Researcher: The target is LptC, the periplasmic protein of the LPS export ABC transporter, from Spirosomataceae.

Target sequence: MRLFLGLLLLGILTSCKKNGETETPFVYLGPIMTIDDLAVTYSDSGRVAVKMSTAVQEKMQNEDEYYPKAIYVNFINEDAVEYSSLRGDSGRYIKKEDHYIIMGNVFFYNREEQQSLSTNELIWNPKKKKIYTDKRVQVNTPTDQLIGNGMESDQDFSNYKFIGGITGYFKVDSLITQPDTSQSRVLN

Starting binder: MPRKKIEIEVGDGVTVYLEIDDDGFLFIDIDADDGRIIEVDVTRERDDDDNSTIYIFKISSRKKQ

Predicted complex (target, then binder):
Amino acid sequence: MRLFLGLLLLGILTSCKKNGETETPFVYLGPIMTIDDLAVTYSDSGRVAVKMSTAVQEKMQNEDEYYPKAIYVNFINEDAVEYSSLRGDSGRYIKKEDHYIIMGNVFFYNREEQQSLSTNELIWNPKKKKIYTDKRVQVNTPTDQLIGNGMESDQDFSNYKFIGGITGYFKVDSLITQPDTSQSRVLN
Amino acid sequence: MPRKKIEIEVGDGVTVYLEIDDDGFLFIDIDADDGRIIEVDVTRERDDDDNSTIYIFKISSRKKQ
Repeated sequence: MRLFLGLLLLGILTSCKKNGETETPFVYLGPIMTIDDLAVTYSDSGRVAVKMSTAVQEKMQNEDEYYPKAIYVNFINEDAVEYSSLRGDSGRYIKKEDHYIIMGNVFFYNREEQQSLSTNELIWNPKKKKIYTDKRVQVNTPTDQLIGNGMESDQDFSNYKFIGGITGYFKVDSLITQPDTSQSRVLN
Repeated sequence: MPRKKIEIEVGDGVTVYLEIDDDGFLFIDIDADDGRIIEVDVTRERDDDDNSTIYIFKISSRKKQ
């Protein structure tokens, strides 16, 4: 009777021992949470400061966030006015760096400065209120254009830093002085 | 008082000052660290459609070899 039980146990153990070798554990690399039609408001000191919307947010195990669909961000000043906007075709939040990467047809517009920024990829740090890219970037105002490869700036566009140089133009109103139509005489 | 004044960093150790004065003329001033080579190209063109002046510029820097 013991030999029969021993053979049965050996058969079971043999089957388990084949699986006791280190097969690579399955590592789930997909999202741990998915939110459809996300609309979020972020408040600072009890006042709404940022509104963000997107069709899909995916939160990963490492707390990164993926935005596979278009992402829209609106910035709101102390008077509750939307003064700036940012959009891209997709985005990612990188937890370790505490910043966003906005990708594809990126357009950042500051209404107060009447300035826009266009690029293929923009890194945005909302806490530091800084933007930067290592891609071709175009900054426009109603009269001016600056183009560079790589840029860092504050969100208010007060200080530009370009990495590889700039090209661009300034358009200036006519230099033509209108003719003086006065017919006064000077008596000596 | 200038119509426009812009200060831009271009790479490490180069600051470019772009100014349109009251008469509409472009001035470029560059403050660069030793060991940088600065390349500047400026073209002035008249836009006949609205009688305006367009300043087209290219500014780059590189380290000396």

Modeller: Every structure and outcome here comes from computational prediction, with nothing measured in an assay.

Researcher: The first round gives the binder phenylalanine in place of Glu9, which pairs backbones with target Phe162, and valine in place of Ile54, which lies against target Tyr169 and Lys171. Would that likely compromise its hold?

Modeller: Yes, the predicted hold weakens, so the starting design remains our template. Both positions keep their contacts, and Phe9 adds target Lys161. Losing an acid near that lysine may cost something, though the smaller valine could also be responsible.

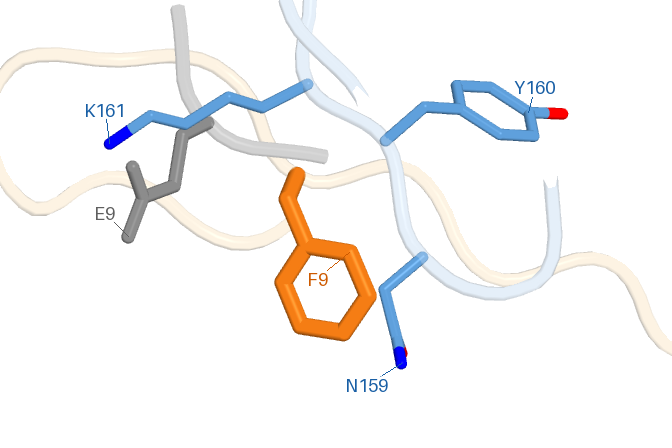
Phenylalanine in place of Glu9 near target Asn159, Tyr160 and Lys161, with the old side chain gray, the new one orange and target residues blue. In every panel, a dashed line is a polar contact in that particular model; the description keeps to bonds found in a majority of the models.

Researcher: Next come valine in place of Asp23, leucine in place of Asn51 and leucine in place of Ile56. Asp23 has no regular partner, Asn51 makes a backbone hydrogen bond to target Ser174, and Ile56 grazes target Gly168 and Tyr169. Your best estimate for binding?

Modeller: Roughly preserved, by this estimate, and the template stays. All three new side chains only skim the target, suggesting that these peripheral positions gain little from hydrophobic replacements.

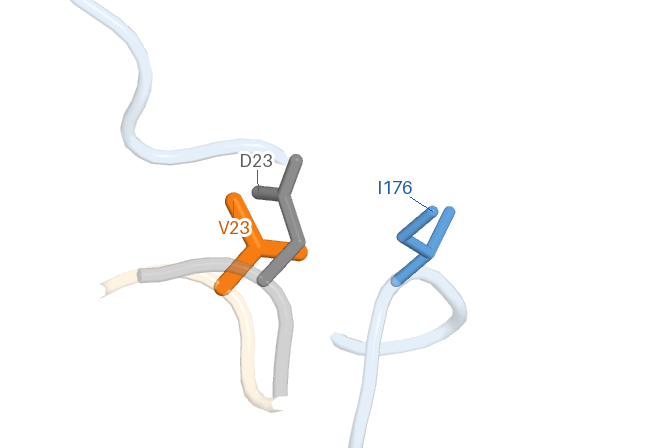
Valine in place of Asp23, with target Ile176.

Researcher: Take lysine in place of Arg46, asparagine in place of Thr53 and tryptophan in place of Phe57. Arg46 brushes target Ser174, Thr53 pairs backbones with target Val172, and Phe57 nestles among target Leu146 and Ile166 through Phe170. Where does this land against the template?

Modeller: Below it, in the prediction. Asn53 keeps the pairing and Lys46 has no stable contact. Trp57 loses target Thr167 and Tyr169, so the larger ring may fit less well, though it is not tested alone.

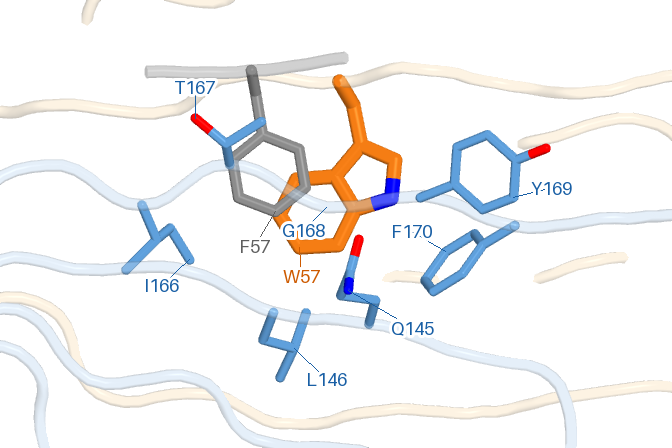
Tryptophan in place of Phe57, among target Leu146, Ile166, Tyr169 and Phe170.

Researcher: At those now familiar sites, try lysine in place of Asn51, tryptophan in place of Thr53 and leucine in place of Phe57. A gain or a loss?

Modeller: A predicted loss. Leu57 still meets target Ile166 and Phe170 but no longer Leu146 or Tyr169, perhaps underfilling the site. Binder Asp50 also loses its salt bridge to target Lys171, so the blame may be shared.

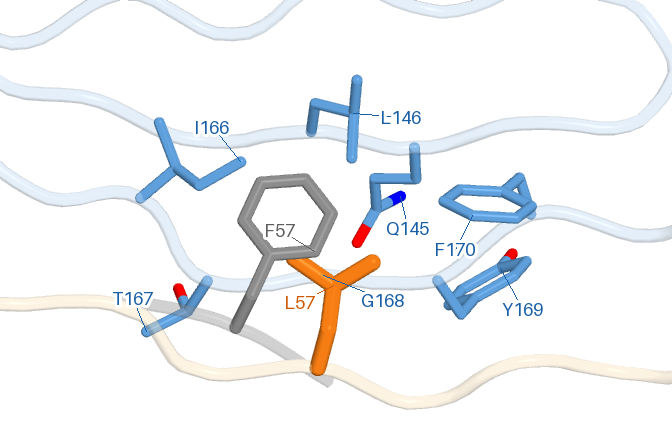
Leucine in place of Phe57, among target Leu146, Ile166, Tyr169 and Phe170.

Researcher: Would phenylalanine in place of Gly11, which just reaches target Ile163, and methionine in place of Ile59, backbone-paired with target Ile166, loosen the hold?

Modeller: Unlikely; the predicted hold stays about the same, as does the template. Phe11 forms backbone hydrogen bonds with target Phe162 through Gly164, and Met59 leans on target Ile166. Why these additions bring no benefit is unclear.

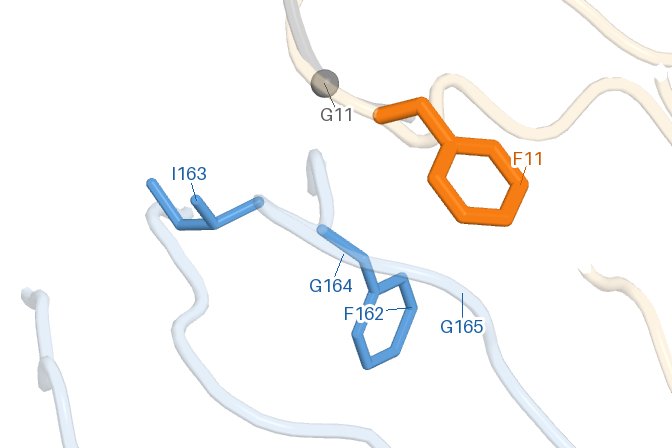
Phenylalanine in place of Gly11, beside target Phe162 through Gly165.

Researcher: Binder Tyr55 pairs backbones with target Phe170 and rests against Val172, while Ser60 has no consistent contact. What do you estimate for isoleucine in place of Tyr55 and glutamine in place of Ser60?

Modeller: Much weaker binding, by this estimate. The variant cannot be placed reliably on the target. Losing an aromatic ring in the middle of the pairing strand is the likelier cause, although that is inference.

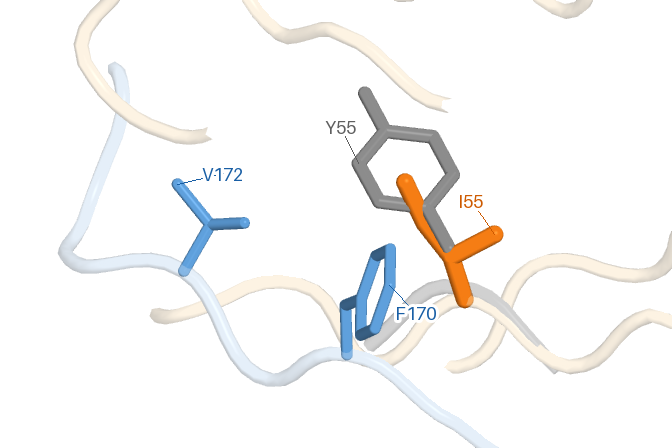
Isoleucine in place of Tyr55, overlaid on the template's pose near target Phe170 and Val172.

Researcher: Now asparagine in place of Gly24, which grazes target Val172, and valine in place of Ile59, the backbone partner of target Ile166. Where does that land?

Modeller: Far above the template in the prediction, so it becomes the new one. Asn24 lies against target Val172 and Leu175 and hydrogen-bonds to the backbone of Asp173 and Ser174. An amide plausibly suits this loop by satisfying exposed backbone groups. Val59 adds packing against target Ile166, and binder Lys4 gains hydrogen bonds to target Thr143 and Lys171. Methionine at 59 touches Ile166 too without evident benefit, which points toward Asn24 without isolating it.

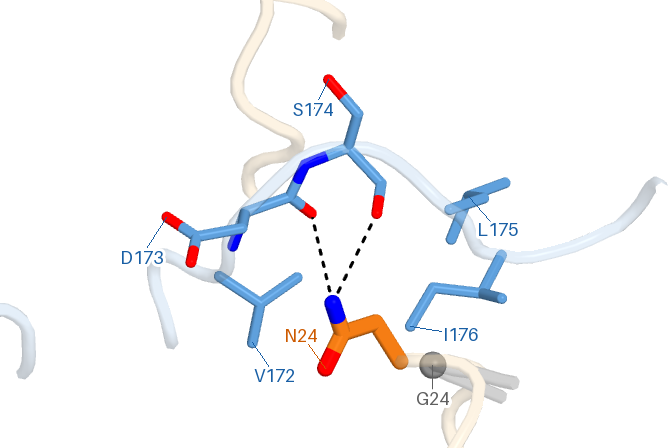
Asparagine in place of Gly24, beside target Val172 through Ile176.

Researcher: On this template, Ile8 touches target Phe162 and Ile166, Thr53 touches target Val172 and Leu175, and Ile56 skims target Tyr169. Is valine in place of Ile8, isoleucine in place of Thr53 and phenylalanine in place of Ile56 a gain or a loss?

Modeller: Seemingly neither, as computed, so none is kept. Val8 retains both partners and Phe56 settles against Tyr169, but Ile53 keeps only its backbone pairing. The changes may offset one another.

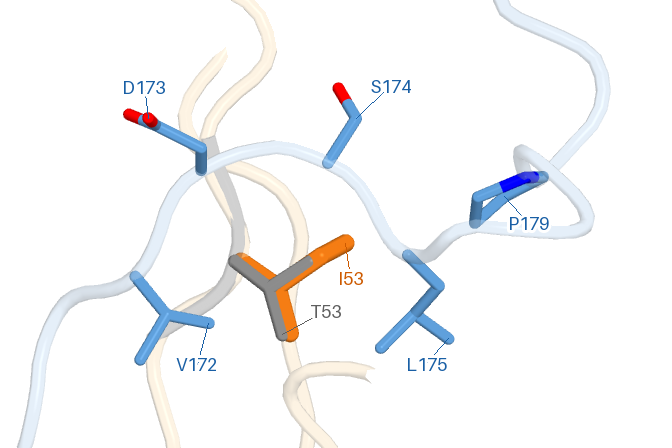
Isoleucine in place of Thr53 near target Val172 through Leu175, with the template overlaid on the new pose.

Researcher: Would isoleucine in place of Thr53 compromise the hold if paired with threonine in place of Lys58, which lies along target Thr167?

Modeller: Unlikely; the modelled hold hardly changes, and the template stands. Ile53 meets target Val172 and Ser174, while Thr58 only brushes Thr167. Position 53 appears to accept either beta-branched residue, a shape well suited to strands.

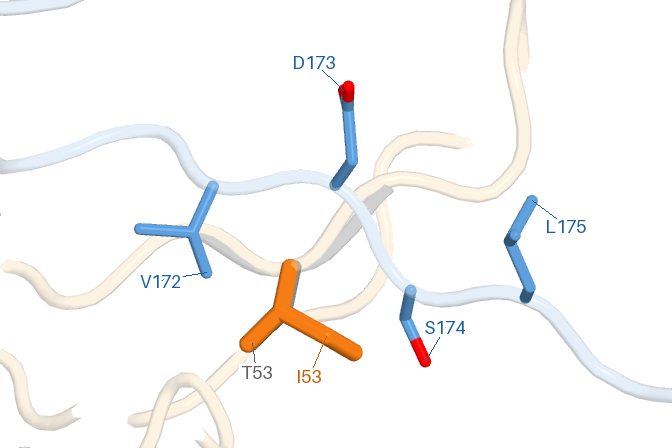
Isoleucine in place of Thr53, beside target Val172 through Leu175.

Researcher: In the template, Glu7 and Glu9 both pair backbones with target Phe162. Glu7 also touches target Lys161, and Glu9 forms a salt bridge with it. Your estimate for glutamine in place of Glu7 and lysine in place of Glu9?

Modeller: Predicted binding weakens greatly. Gln7 loses its pairing, and Lys9 sits against Lys161 while hydrogen-bonding to target Asn159. Removing both acids and adding a positive charge probably disfavors this edge, even though binder Asp12 picks up the salt bridge.

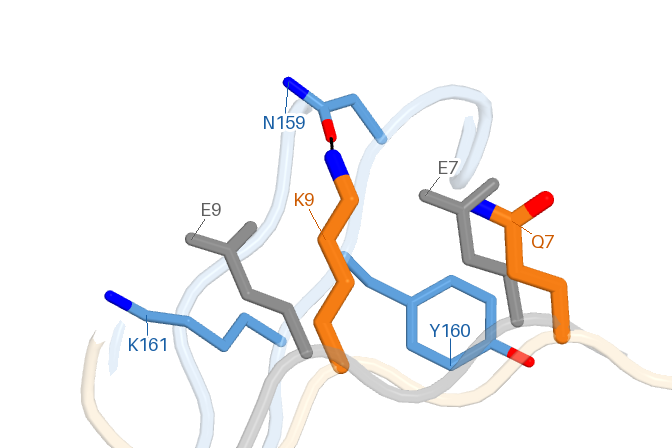
Glutamine in place of Glu7 and lysine in place of Glu9 near target Asn159 through Lys161, with the template overlaid on the new pose.

Researcher: Ile20 contacts target Phe170 and Val172, and Asn51 bonds to target Ser174. Where do tryptophan in place of Ile20 and serine in place of Asn51 put the design?

Modeller: Far below the template, with no trustworthy predicted arrangement. Position 51 takes leucine earlier without evident harm, so I suspect the bulky tryptophan crowds the hydrophobic patch.

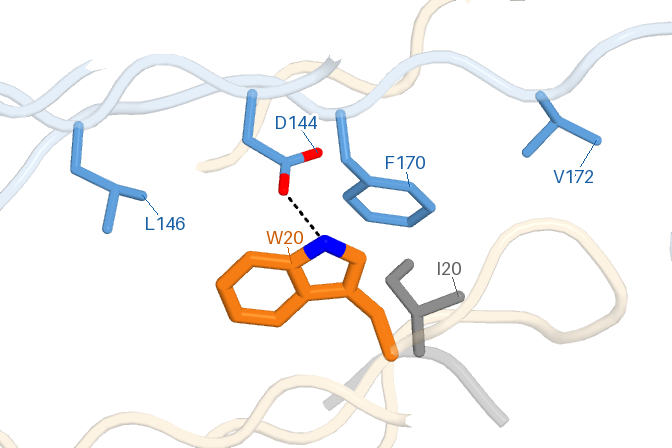
Tryptophan in place of Ile20, with target Asp144, Leu146, Phe170 and Val172.

Researcher: Consider arginine in place of Ile6, tyrosine in place of Ser52 and methionine in place of Ile54. Ile6 sits among target Leu146, Tyr160, Phe162 and Phe170, and the other two flank target Lys171. Gain or loss?

Modeller: A large predicted loss. Tyr52 and Met54 keep their neighbors, but Arg6 trades its hydrophobic contacts for a salt bridge to target Asp144 and a hydrogen bond to Tyr160. Binder Lys4 also loses contacts. The new polar bonds probably cannot repay the lost packing.

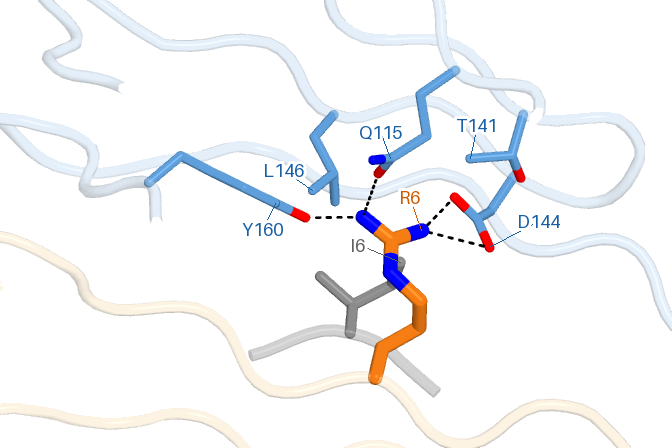
Arginine in place of Ile6 near target Asp144, Leu146 and Tyr160, with the template overlaid on the new pose.

Researcher: Would lysine in place of Glu7, isoleucine in place of Val10 and alanine in place of Ser52 compromise the hold? The originals touch target Lys161, Gly164 (faintly) and Lys171, respectively.

Modeller: Yes, severely, according to the prediction. The binder shifts, and although Ile10 reaches target Ile166 and Ala52 stays by Lys171, Lys7 has no lasting contact. Both variants lacking Glu7 fare badly, suggesting its charge matters beside Lys161.

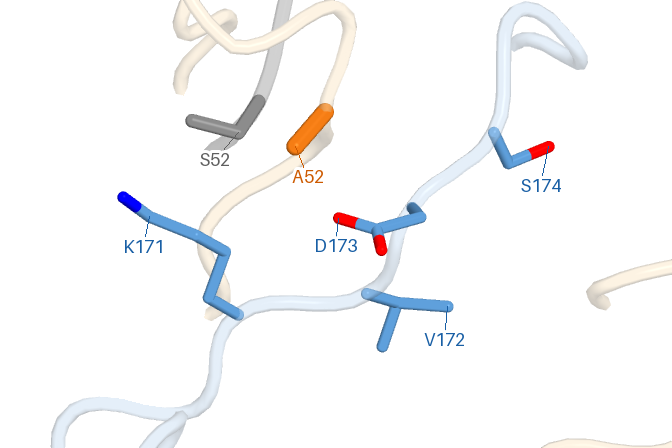
Alanine in place of Ser52, beside target Lys171 through Ser174.

Researcher: This round has lysine in place of Arg3, aspartate in place of Glu9 and threonine in place of Lys58. Arg3 has no steady partner, Glu9 bridges to target Lys161, and Lys58 lies along target Thr167. Your estimate?

Modeller: Binding strengthens, by this estimate, and this becomes the template. Asp9 keeps the salt bridge and the backbone bonds to target Phe162 and Gly164, Thr58 now hydrogen-bonds to Thr167, and Lys3 stays uninvolved. The new bond may help, but Thr58 brings no gain alongside Ile53, so no single mutation earns the credit.

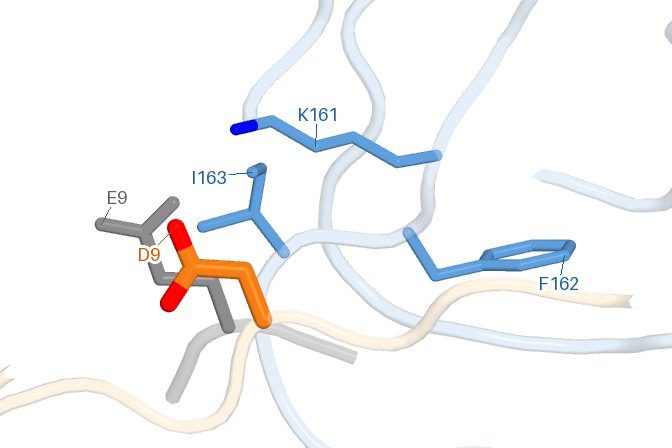
Aspartate in place of Glu9, beside target Lys161, Phe162 and Ile163.

Researcher: Where do isoleucine in place of Leu26, glutamine in place of Asp34 and leucine in place of Ile56 land? Leu26 presses on target Phe170, Asp34 has no regular contact, and Ile56 skims target Tyr169.

Modeller: Far below the template; the prediction finds no dependable placement. Leu56 appears harmless in an earlier round. Isoleucine's branching at 26 may fit poorly against Phe170, though the loop mutation at 34 could also matter.

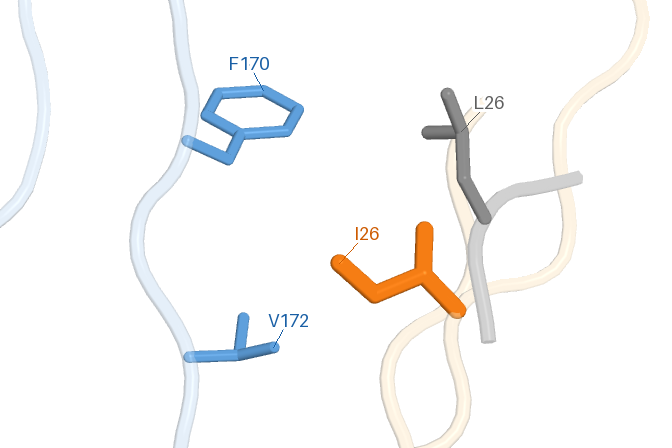
Isoleucine in place of Leu26, overlaid on the template's pose near target Phe170 and Val172.

Researcher: What about valine in place of Ile6, now against target Leu146, Phe162 and Phe170, with proline in place of Ile38, which has no steady target contact? Gain or loss?

Modeller: A heavy loss, as modelled. The binder moves, Val6 disengages, binder Lys4 loses target Thr143, Asp144 and Phe170, and Pro38 meets target Gly164. Proline may disrupt its strand, or valine may be too short for the hydrophobic cluster.

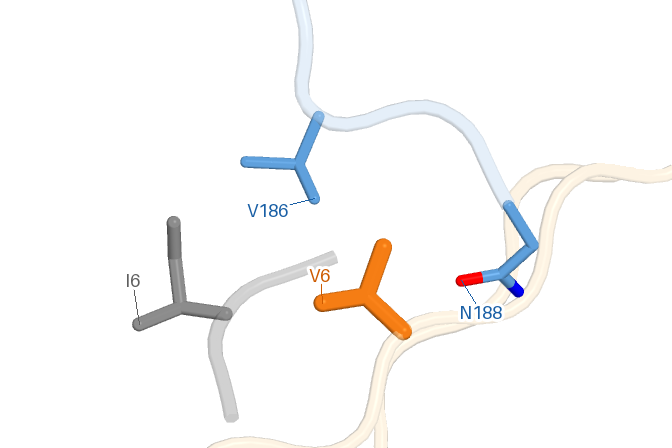
Valine in place of Ile6, with target Val186 and Asn188 and the template overlaid on the new pose.

Researcher: Which design comes out best overall?

Modeller: The one carrying Lys3, Asp9, Asn24, Thr58 and Val59, predicted to be far better than the start: MPKKKIEIDVGDGVTVYLEIDDDNFLFIDIDADDGRIIEVDVTRERDDDDNSTIYIFTVSSRKKQ

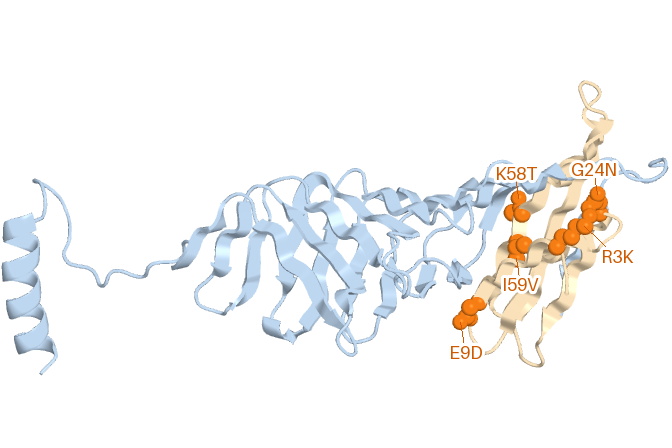
The final complex, with the target pale blue, the binder pale orange and side chains that differ from the start as orange spheres.

Researcher: What does this target want from a binder?

Modeller: The predictions favor backbone pairing along two stretches: binder 7 and 9 with target Phe162 and Gly164, and binder 53 to 59 with target Ile166 through Val172. They also favor closely fitting hydrophobic side chains, with binder Ile6, Leu18, Ile20, Leu26 and Phe57 around target Phe170, and Tyr55 against Val172.

At the rim, they favor acids at binder 7 and 9 for target Lys161, acids at 47 and 50 for target Lys171, and binder Lys4 for target Asp144. The best design also sets an amide at 24 against the target's loop backbone, with valine at 59 and threonine at 58.

Since the mutations come in groups, the warnings are tentative: avoid resizing or charging the hydrophobic cluster, placing lysines beside target Lys161, or putting proline into a strand.